# Replacements in a nanobody against an Ancylobacter regulator

The target is a putative XRE-family transcriptional regulator from Ancylobacter.

Target sequence, possibly a single domain: MPIPGFLCQAARTLLNVSQAWLWHQAAVSKKTINDFENGFLEPSDEIIGRIRRALEAGGAQFVFGEDVLGVVVYRSNEEESLSSRSAKRRTR

Starting nanobody, numbered sequentially: EVQLQASGGGLVQAGGSLRLSCAASRSIISKYAMGWYRQAPGKQRELVASITSDGSTDYPDSVKGRFAISRDNAENTVYLQMNSLKPEDTAVYYCNTYRSPHEEFWGQGTQVTVSS

Modelled complex:
């Protein structure tokens, strides 16, 4: 399910992460991410999928409804101090 | 705590090859995207390879076709194969990962020196 570039930008803002972070996480170049976000380029569905998965693993959740298009973020999970848990980890 | 250890650097002639290793202290390589950076004296640190948990890779144009990142989940290690090395590849090379958007881990660097 492809997301529009402006939602990619919104997700990054909510997560407080850079395009460089997203480059690392999605294996998509910073130039491609920047062009996608600013509406200069529509990457392939594969590339958009990698971007979406990286953002979701970082805590973003995209919302698609008939009249709704948006993104929310989960609160930061501070359970990295726990050794083996946690049933509530947001990745995987 | 996650610890990353980069190794395998050294002195090599232009045109030569090296393979760098980044060993992780925990079984994290299969779960998170991993990256290799380099930093030459007086320059900013730059990404030279990334690999996602599902195996997708990317490289900047300056190294594309010459560098290859790979992962061995059983050994908890990420590799950077560097071929056709040029003097401009001379730098300290680092590996990194993020456990979450604000929880980053960097390895110690390993020096790569390419003589002309």
């Amino acid at each position: 399910m492809p997301i529009p570039g402006f939602l990619c930008q919104a997700a990054r803002t909510l997560l407080n992460v850079s395009q460089a972070w997203l480059w690392h996480q999605a294996a998509v170049s910073k130039k491609t991410i920047n062009d996608f976000e600013n509406g200069f380029l529509e990457p392939s569905d594969e590339i958009i999928g990698r971007i979406r998965r990286a953002l979701e693993a970082g805590g973003a959740q995209f919302v698609f409804g008939e009249d709704v298009l948006g993104v929310v973020v989960y609160r930061s999970n501070e359970e990295e101090s726990l050794s083996s848990r946690s049933a509530k980890r947001r990745t995987r | 705590e996650v610890q990353l250890q980069a190794s395998g650097g050294g002195l090599v002639q232009a045109g030569g090859s090296l393979r760098l290793s980044c060993a992780a202290s925990r079984s994290i390589i299969s779960k998170y995207a991993m990256g290799w950076y380099r930093q030459a004296p007086g320059k900013q640190r730059e990404l030279v390879a990334s690999i996602t948990s599902d195996g997708s890779t990317d490289y900047p144009d300056s190294v594309k076709g010459r560098f290859a990142i790979s992962r061995d989940n059983a050994e908890n290690t990420v590799y950077l194969q560097m071929n056709s090395l040029k003097p401009e590849d001379t730098a300290v090379y680092y590996c990194n990962t993020y456990r979450s958007p604000h929880e980053e881990f960097w390895g110690q660097g390993t020096q790569v020196t390419v003589s002309s």

All structures and outcomes here are computational predictions of the interface, not measurements.

## Trial 1: serine in place of Asp54

Here is what this binder replacement does: it leaves predicted affinity about unchanged. Asp54, in CDR2, forms a salt bridge with target Arg53, while serine finds no steady partner, so the bridge seems dispensable. The starting design remains the template, the best design so far and the basis of the next trial.

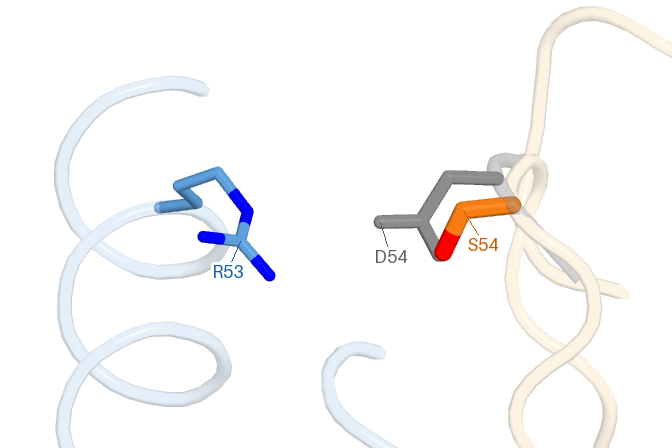
Serine in place of Asp54 near target Arg53, with the old side chain gray, the new one orange and target residues blue. Throughout, dashed lines are the polar contacts of just the one model drawn; some don't hold up in repeat predictions, and the text doesn't count them.

## Trial 2: phenylalanine in place of His102

If this replacement were made, predicted binding would be compromised. His102, in CDR3, hydrogen-bonds to the backbone of target Leu15 and rests against target Asn16. The variant cannot be placed reliably, perhaps because phenylalanine's ring lacks the nitrogens for that bond. Histidine stays.

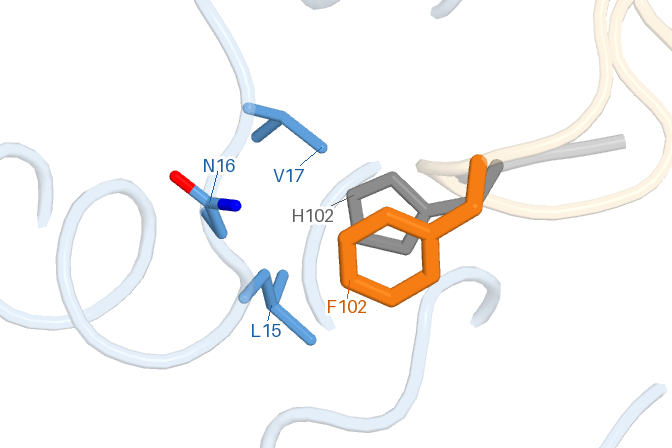
Phenylalanine in place of His102, overlaid on the earlier pose, with target Leu15, Asn16 and Val17.

## Trial 3: glycine in place of Asp58

By the model's reckoning, this variant is a stronger binder and becomes the template. Asp58, in CDR2, hydrogen-bonds to target Trp23 and the target Ser29 backbone, and packs against target Ala27. Glycine merely grazes that alanine, and the binder's Asp54 loses its salt bridge. These losses do not explain the gain, though stripping water from the aspartate may cost more than its bonds repay.

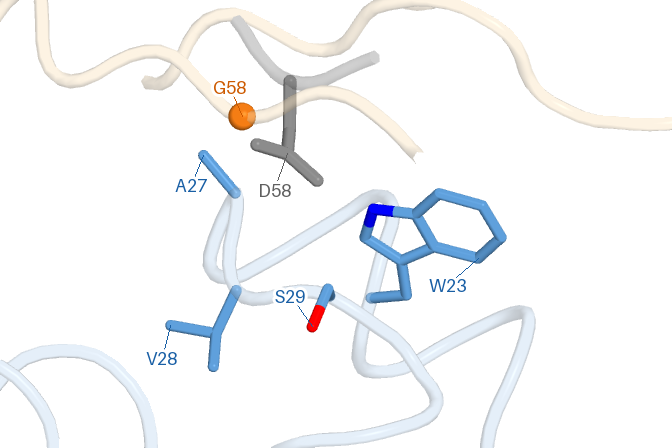
Glycine in place of Asp58, with target Trp23, Ala27, Val28 and Ser29.

## Trial 4: aspartate in place of Ser50

Per the model, binding moves sharply downward. Ser50, in CDR2, lies against target His24 and Ala27 and hydrogen-bonds to the histidine's backbone. With aspartate, no credible complex emerges. A charge is probably hard to bury here, so serine stays.

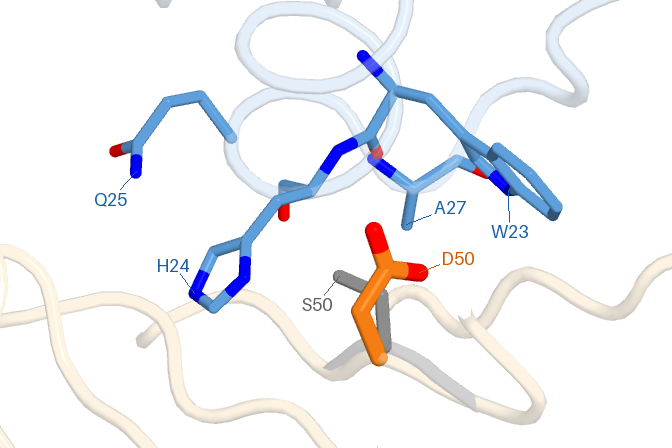
Aspartate in place of Ser50, overlaid on the earlier pose, with target Trp23, His24, Gln25 and Ala27.

## Trial 5: alanine in place of Gly35, leucine in place of Asp54, asparagine in place of Tyr59

Together these replacements greatly lower predicted affinity and are dropped. The original residues make only glancing contacts: Gly35 in CDR1 with target His24, Asp54 with target Arg53, and Tyr59 in CDR2 with target Trp23 and Ser29. The variant's placement is uncertain. Alanine may crowd the histidine, but no single cause is isolated.

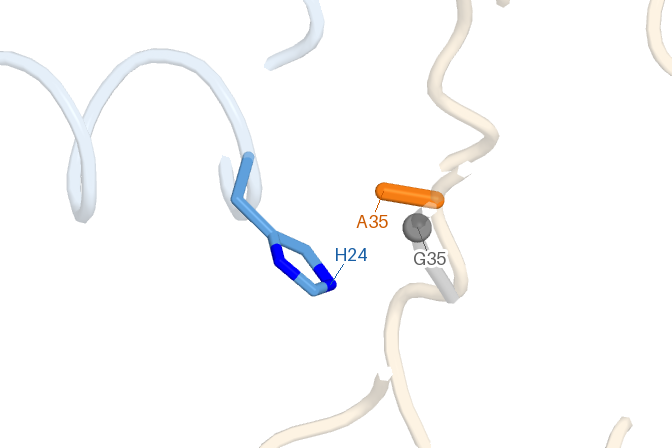
Alanine in place of Gly35, with target His24.

## Trial 6: proline in place of Ser50, tryptophan in place of Ser56, glutamate in place of Gly58, valine in place of Thr97

With these replacements, binding is predicted to improve, and all four enter the template. Pro50 keeps serine's packing against target His24 and Ala27 without its hydrogen bond. In CDR2, the broad ring of Trp56 reaches target Glu46 as well as Arg50, which serine already meets.

Where glycine only brushes target Ala27, Glu58 covers target Trp23, Ala27, Val28 and Ser29, and its backbone hydrogen-bonds to that tryptophan. Val97 in CDR3, like threonine, only skims target His24. Broader packing plausibly helps, but the credit cannot be divided.

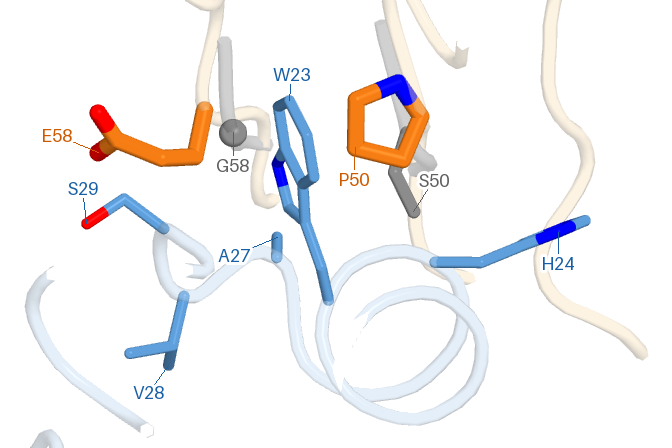
Proline in place of Ser50 and glutamate in place of Gly58, with target Trp23, His24 and Ala27 to Ser29.

## Trial 7: leucine in place of Ala33

By the model's reckoning, this variant is a far weaker binder. Ala33, in CDR1, nestles against target His24 and Gln25, its backbone hydrogen-bonded to the histidine. Leucine yields no dependable arrangement, suggesting too little room for its branched side chain. Alanine stays.

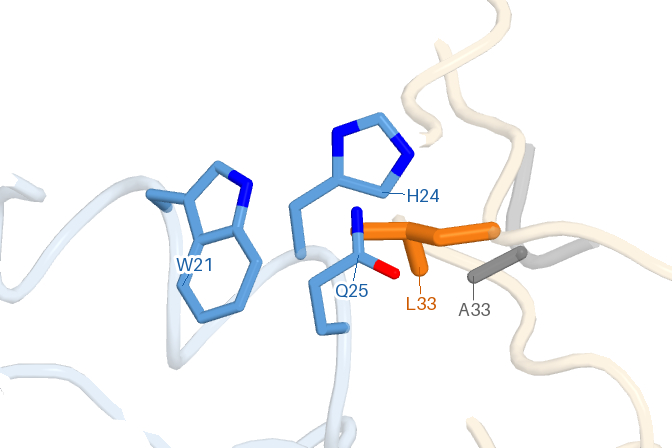
Leucine in place of Ala33, overlaid on the earlier pose, with target Trp21, His24 and Gln25.

## Trial 8: asparagine in place of Ala33, leucine in place of Met34, threonine in place of Asn96, asparagine in place of Pro101

Per the model, binding falls steeply, and the template stands. Three of the original residues meet target His24: Ala33 closely, its neighbor Met34 faintly, and Asn96 of CDR3 through packing and a hydrogen bond. Pro101, also in CDR3, sits on target Val17, Trp21 and Gly58. The variant has no trustworthy pose. Crowding at position 33 or polarity at 101 could each contribute.

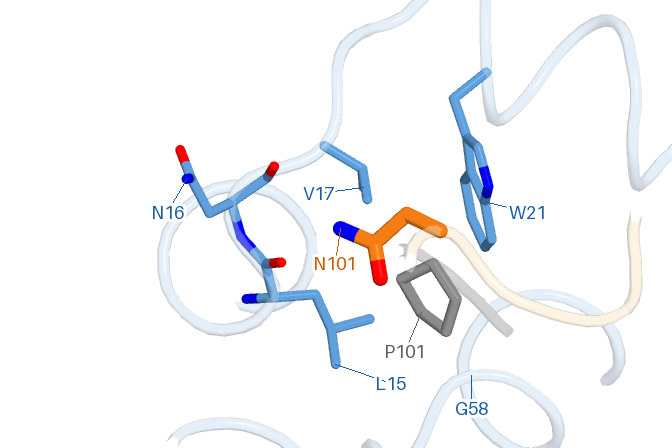
Asparagine in place of Pro101, overlaid on the earlier pose, with target Leu15 to Val17, Trp21 and Gly58.

## Trial 9: glutamate in place of Arg99

This charge reversal in CDR3 keeps predicted affinity roughly level. Neither side chain holds a lasting contact with the target, which probably explains the indifference. The template keeps arginine.

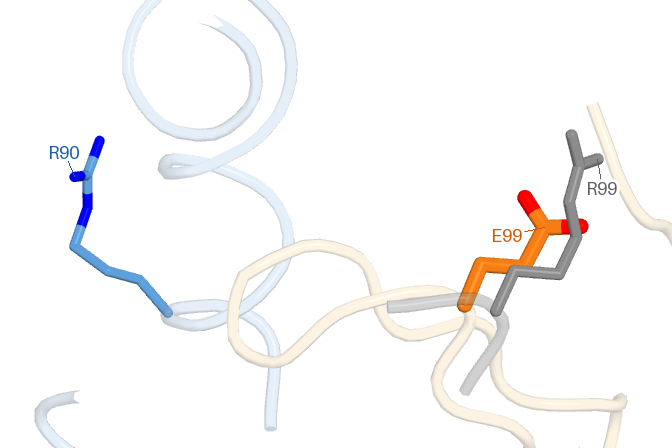
Glutamate in place of Arg99, with target Arg90.

## Trial 10: arginine in place of Asn96

If this replacement were made, predicted binding would be essentially untouched. Asparagine packs against and hydrogen-bonds to target His24, whereas arginine scarcely reaches it. The binder's Gly35 also loses a backbone hydrogen bond to that histidine. Neither bond appears essential, though asparagine is retained.

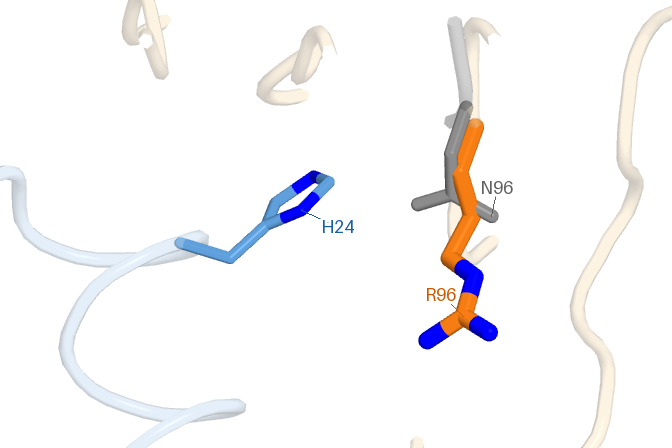
Arginine in place of Asn96, with target His24.

## Trial 11: threonine in place of Pro50, proline in place of Ser53, glycine in place of Glu58

By the model's reckoning, this variant is a stronger binder and takes over as the template. Thr50 keeps proline's contacts with target His24 and Ala27, adds target Trp23, and restores the hydrogen bond to the histidine's backbone. Position 53, in CDR2, has no steady target contact before or after.

Gly58 gives up glutamate's hydrogen bond and broad packing, only brushing target Trp23 and Ala27, while the binder's Asp54 regains its bridge to target Arg53. Threonine's pairing of a hydroxyl with a methyl group may suit this spot, but its effect is not isolated.

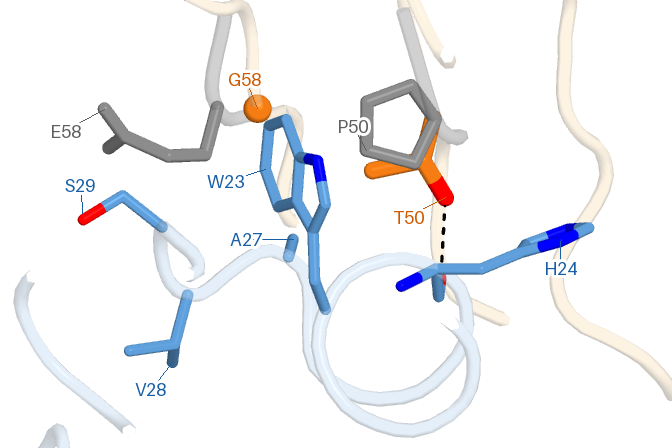
Threonine in place of Pro50 and glycine in place of Glu58, with target Trp23, His24 and Ala27 to Ser29.

## Trial 12: phenylalanine in place of Tyr98

Per the model, binding moves neither up nor down appreciably. Both rings pack from CDR3 against target Trp21 and His24, although the binder's Asn96 loses its packing against the histidine. The hydroxyl seems to add little, and tyrosine stays.

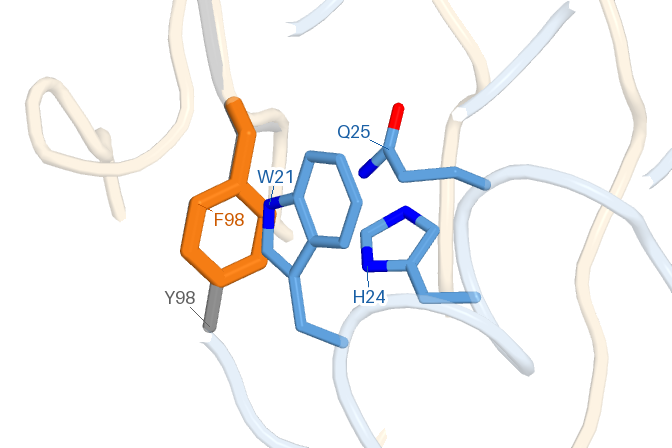
Phenylalanine in place of Tyr98, with target Trp21, His24 and Gln25.

## Trial 13: valine in place of Thr50, glutamate in place of Gly58, phenylalanine in place of Tyr98, leucine in place of Pro101

This set greatly lowers predicted affinity and is discarded. Val50 lacks threonine's hydrogen bond and its contact with target Trp23. Glu58 again spreads over target Trp23 and Ala27 to Ser29, Phe98 keeps tyrosine's partners, and Leu101 trades target Val17 for Leu15.

Elsewhere, the binder's Gly35 and framework Leu47 lose their bond and packing, respectively, with target His24, and the Asp54 bridge breaks. Phenylalanine is tolerated alone, so the cause probably involves the other replacements.

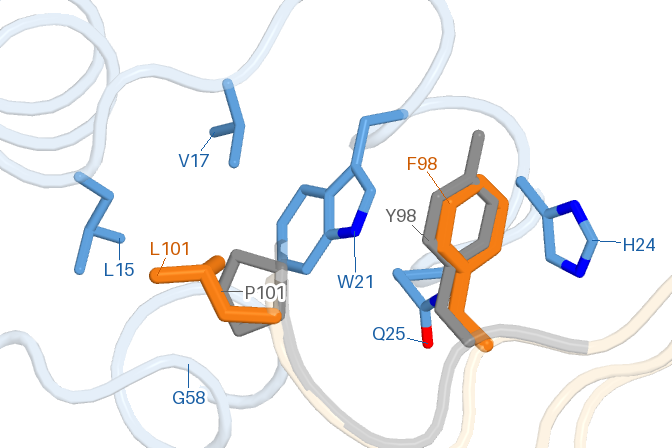
Leucine in place of Pro101 and phenylalanine in place of Tyr98, with target residues including Leu15, Val17, Trp21 and His24.

## Trial 14: serine in place of Ala33, serine in place of Met34, leucine in place of Thr52, aspartate in place of Trp56

With these replacements, predicted binding would be severely compromised, so none is kept. In the template, Ala33 and, lightly, Met34 meet target His24, Thr52 of CDR2 rests on target Ala26 and Ala27, and Trp56 covers target Glu46 and Arg50. The variant finds no convincing fit. Leucine may be too bulky, or aspartate repelled by the target glutamate.

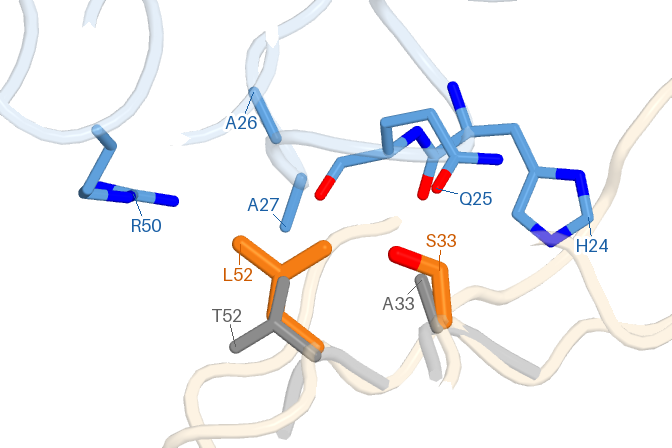
Leucine in place of Thr52 and serine in place of Ala33, overlaid on the earlier pose, with target His24 to Ala27 and Arg50.

## Trial 15: leucine in place of Gly35, aspartate in place of Trp56, alanine in place of Gly58, aspartate in place of Pro101

By the model's reckoning, this variant is a much weaker binder, and the template holds. It cannot be positioned with confidence. Leucine adds bulk where Gly35's backbone bonds to target His24, and alanine fills a site of only slight contact. The aspartates put charges where Trp56 and Pro101 offer packing surfaces. Any of these could contribute.

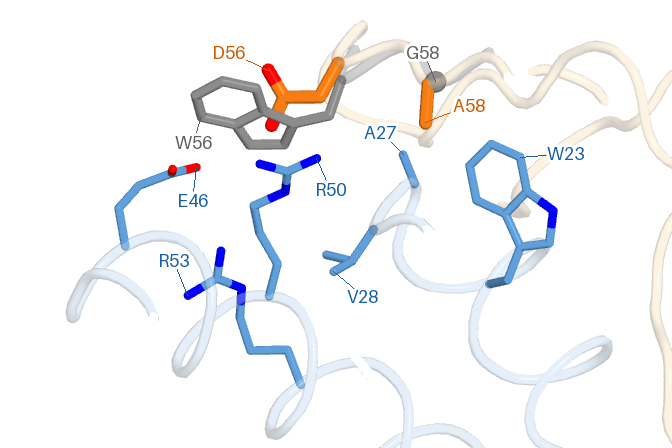
Aspartate in place of Trp56 and alanine in place of Gly58, overlaid on the earlier pose, with target residues including Trp23, Ala27, Glu46 and Arg50.

## Trial 16: alanine in place of Thr57, phenylalanine in place of Tyr59, aspartate in place of Tyr98, leucine in place of Pro101

Per the model, binding drops sharply, and the set is not adopted. Positions 57 and 59 in CDR2 remain marginal, still skimming target Ala27 and Trp23. Asp98 exchanges aromatic packing for a hydrogen bond to target Trp21. Leu101 keeps target Val17 and gains Leu15, but leaves target Trp21 and Gly58.

The binder's Trp56 gains a hydrogen bond to target Glu46, while Ala33 and Asn96 lose theirs to target His24. The new bonds apparently cannot offset the lost contacts around target Trp21 and His24.

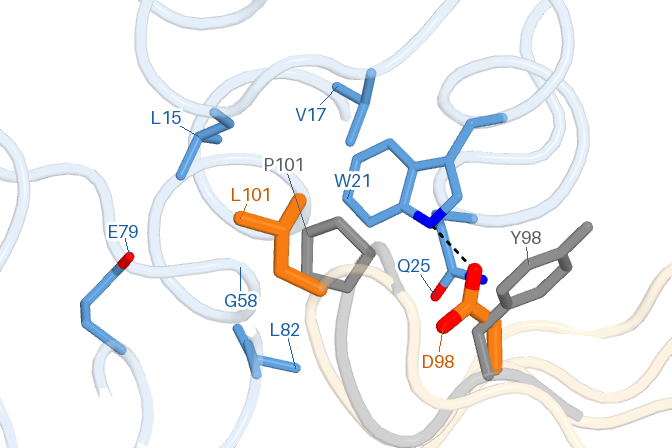
Leucine in place of Pro101 and aspartate in place of Tyr98, with the old binder overlaid on the new pose and target residues including Leu15, Val17 and Trp21.

## The final design

The best design comes from trial 11 and carries Thr50, Pro53, Trp56, Gly58 and Val97. It is predicted to bind far better than the start, with moderate confidence in its interface.

Final sequence: EVQLQASGGGLVQAGGSLRLSCAASRSIISKYAMGWYRQAPGKQRELVATITPDGWTGYPDSVKGRFAISRDNAENTVYLQMNSLKPEDTAVYYCNVYRSPHEEFWGQGTQVTVSS

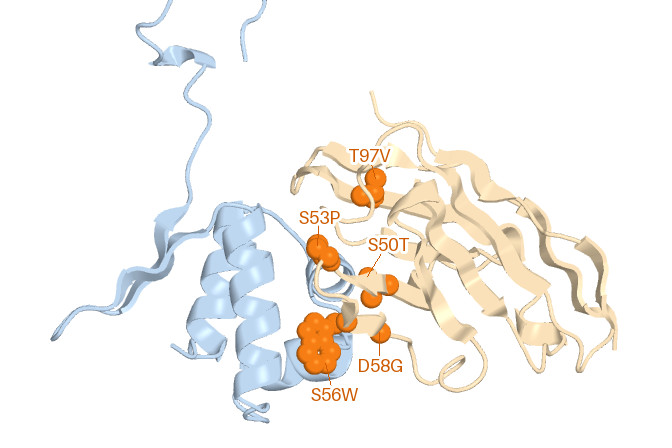
The final complex, with the target pale blue, the binder pale orange and side chains that differ from the start as orange spheres.

## What this target wants

The predictions favor a close fit around the target helix bearing Trp21, Trp23 and His24. The histidine is the hub, met by the binder's small Ala33 and Gly35, framework Tyr37 and Leu47, and Thr50, Asn96 and Tyr98.

On the binder, they favor a compact, uncharged residue at 50, an aromatic ring at 98 and a hydrogen-bonding histidine at 102. Glycine is preferred to aspartate at 58. Thr52, Trp56 and Pro101 supply flanking packing, although their replacements are tested only in groups. The Asp54 salt bridge appears optional, and positions 96 and 99 each tolerate a very different side chain.

The clearest things to avoid are bulk at 33, negative charge at 50 and phenylalanine at 102. Added bulk at 35 and aspartate at 56 or 98 are also suspect, though they appear only in combinations.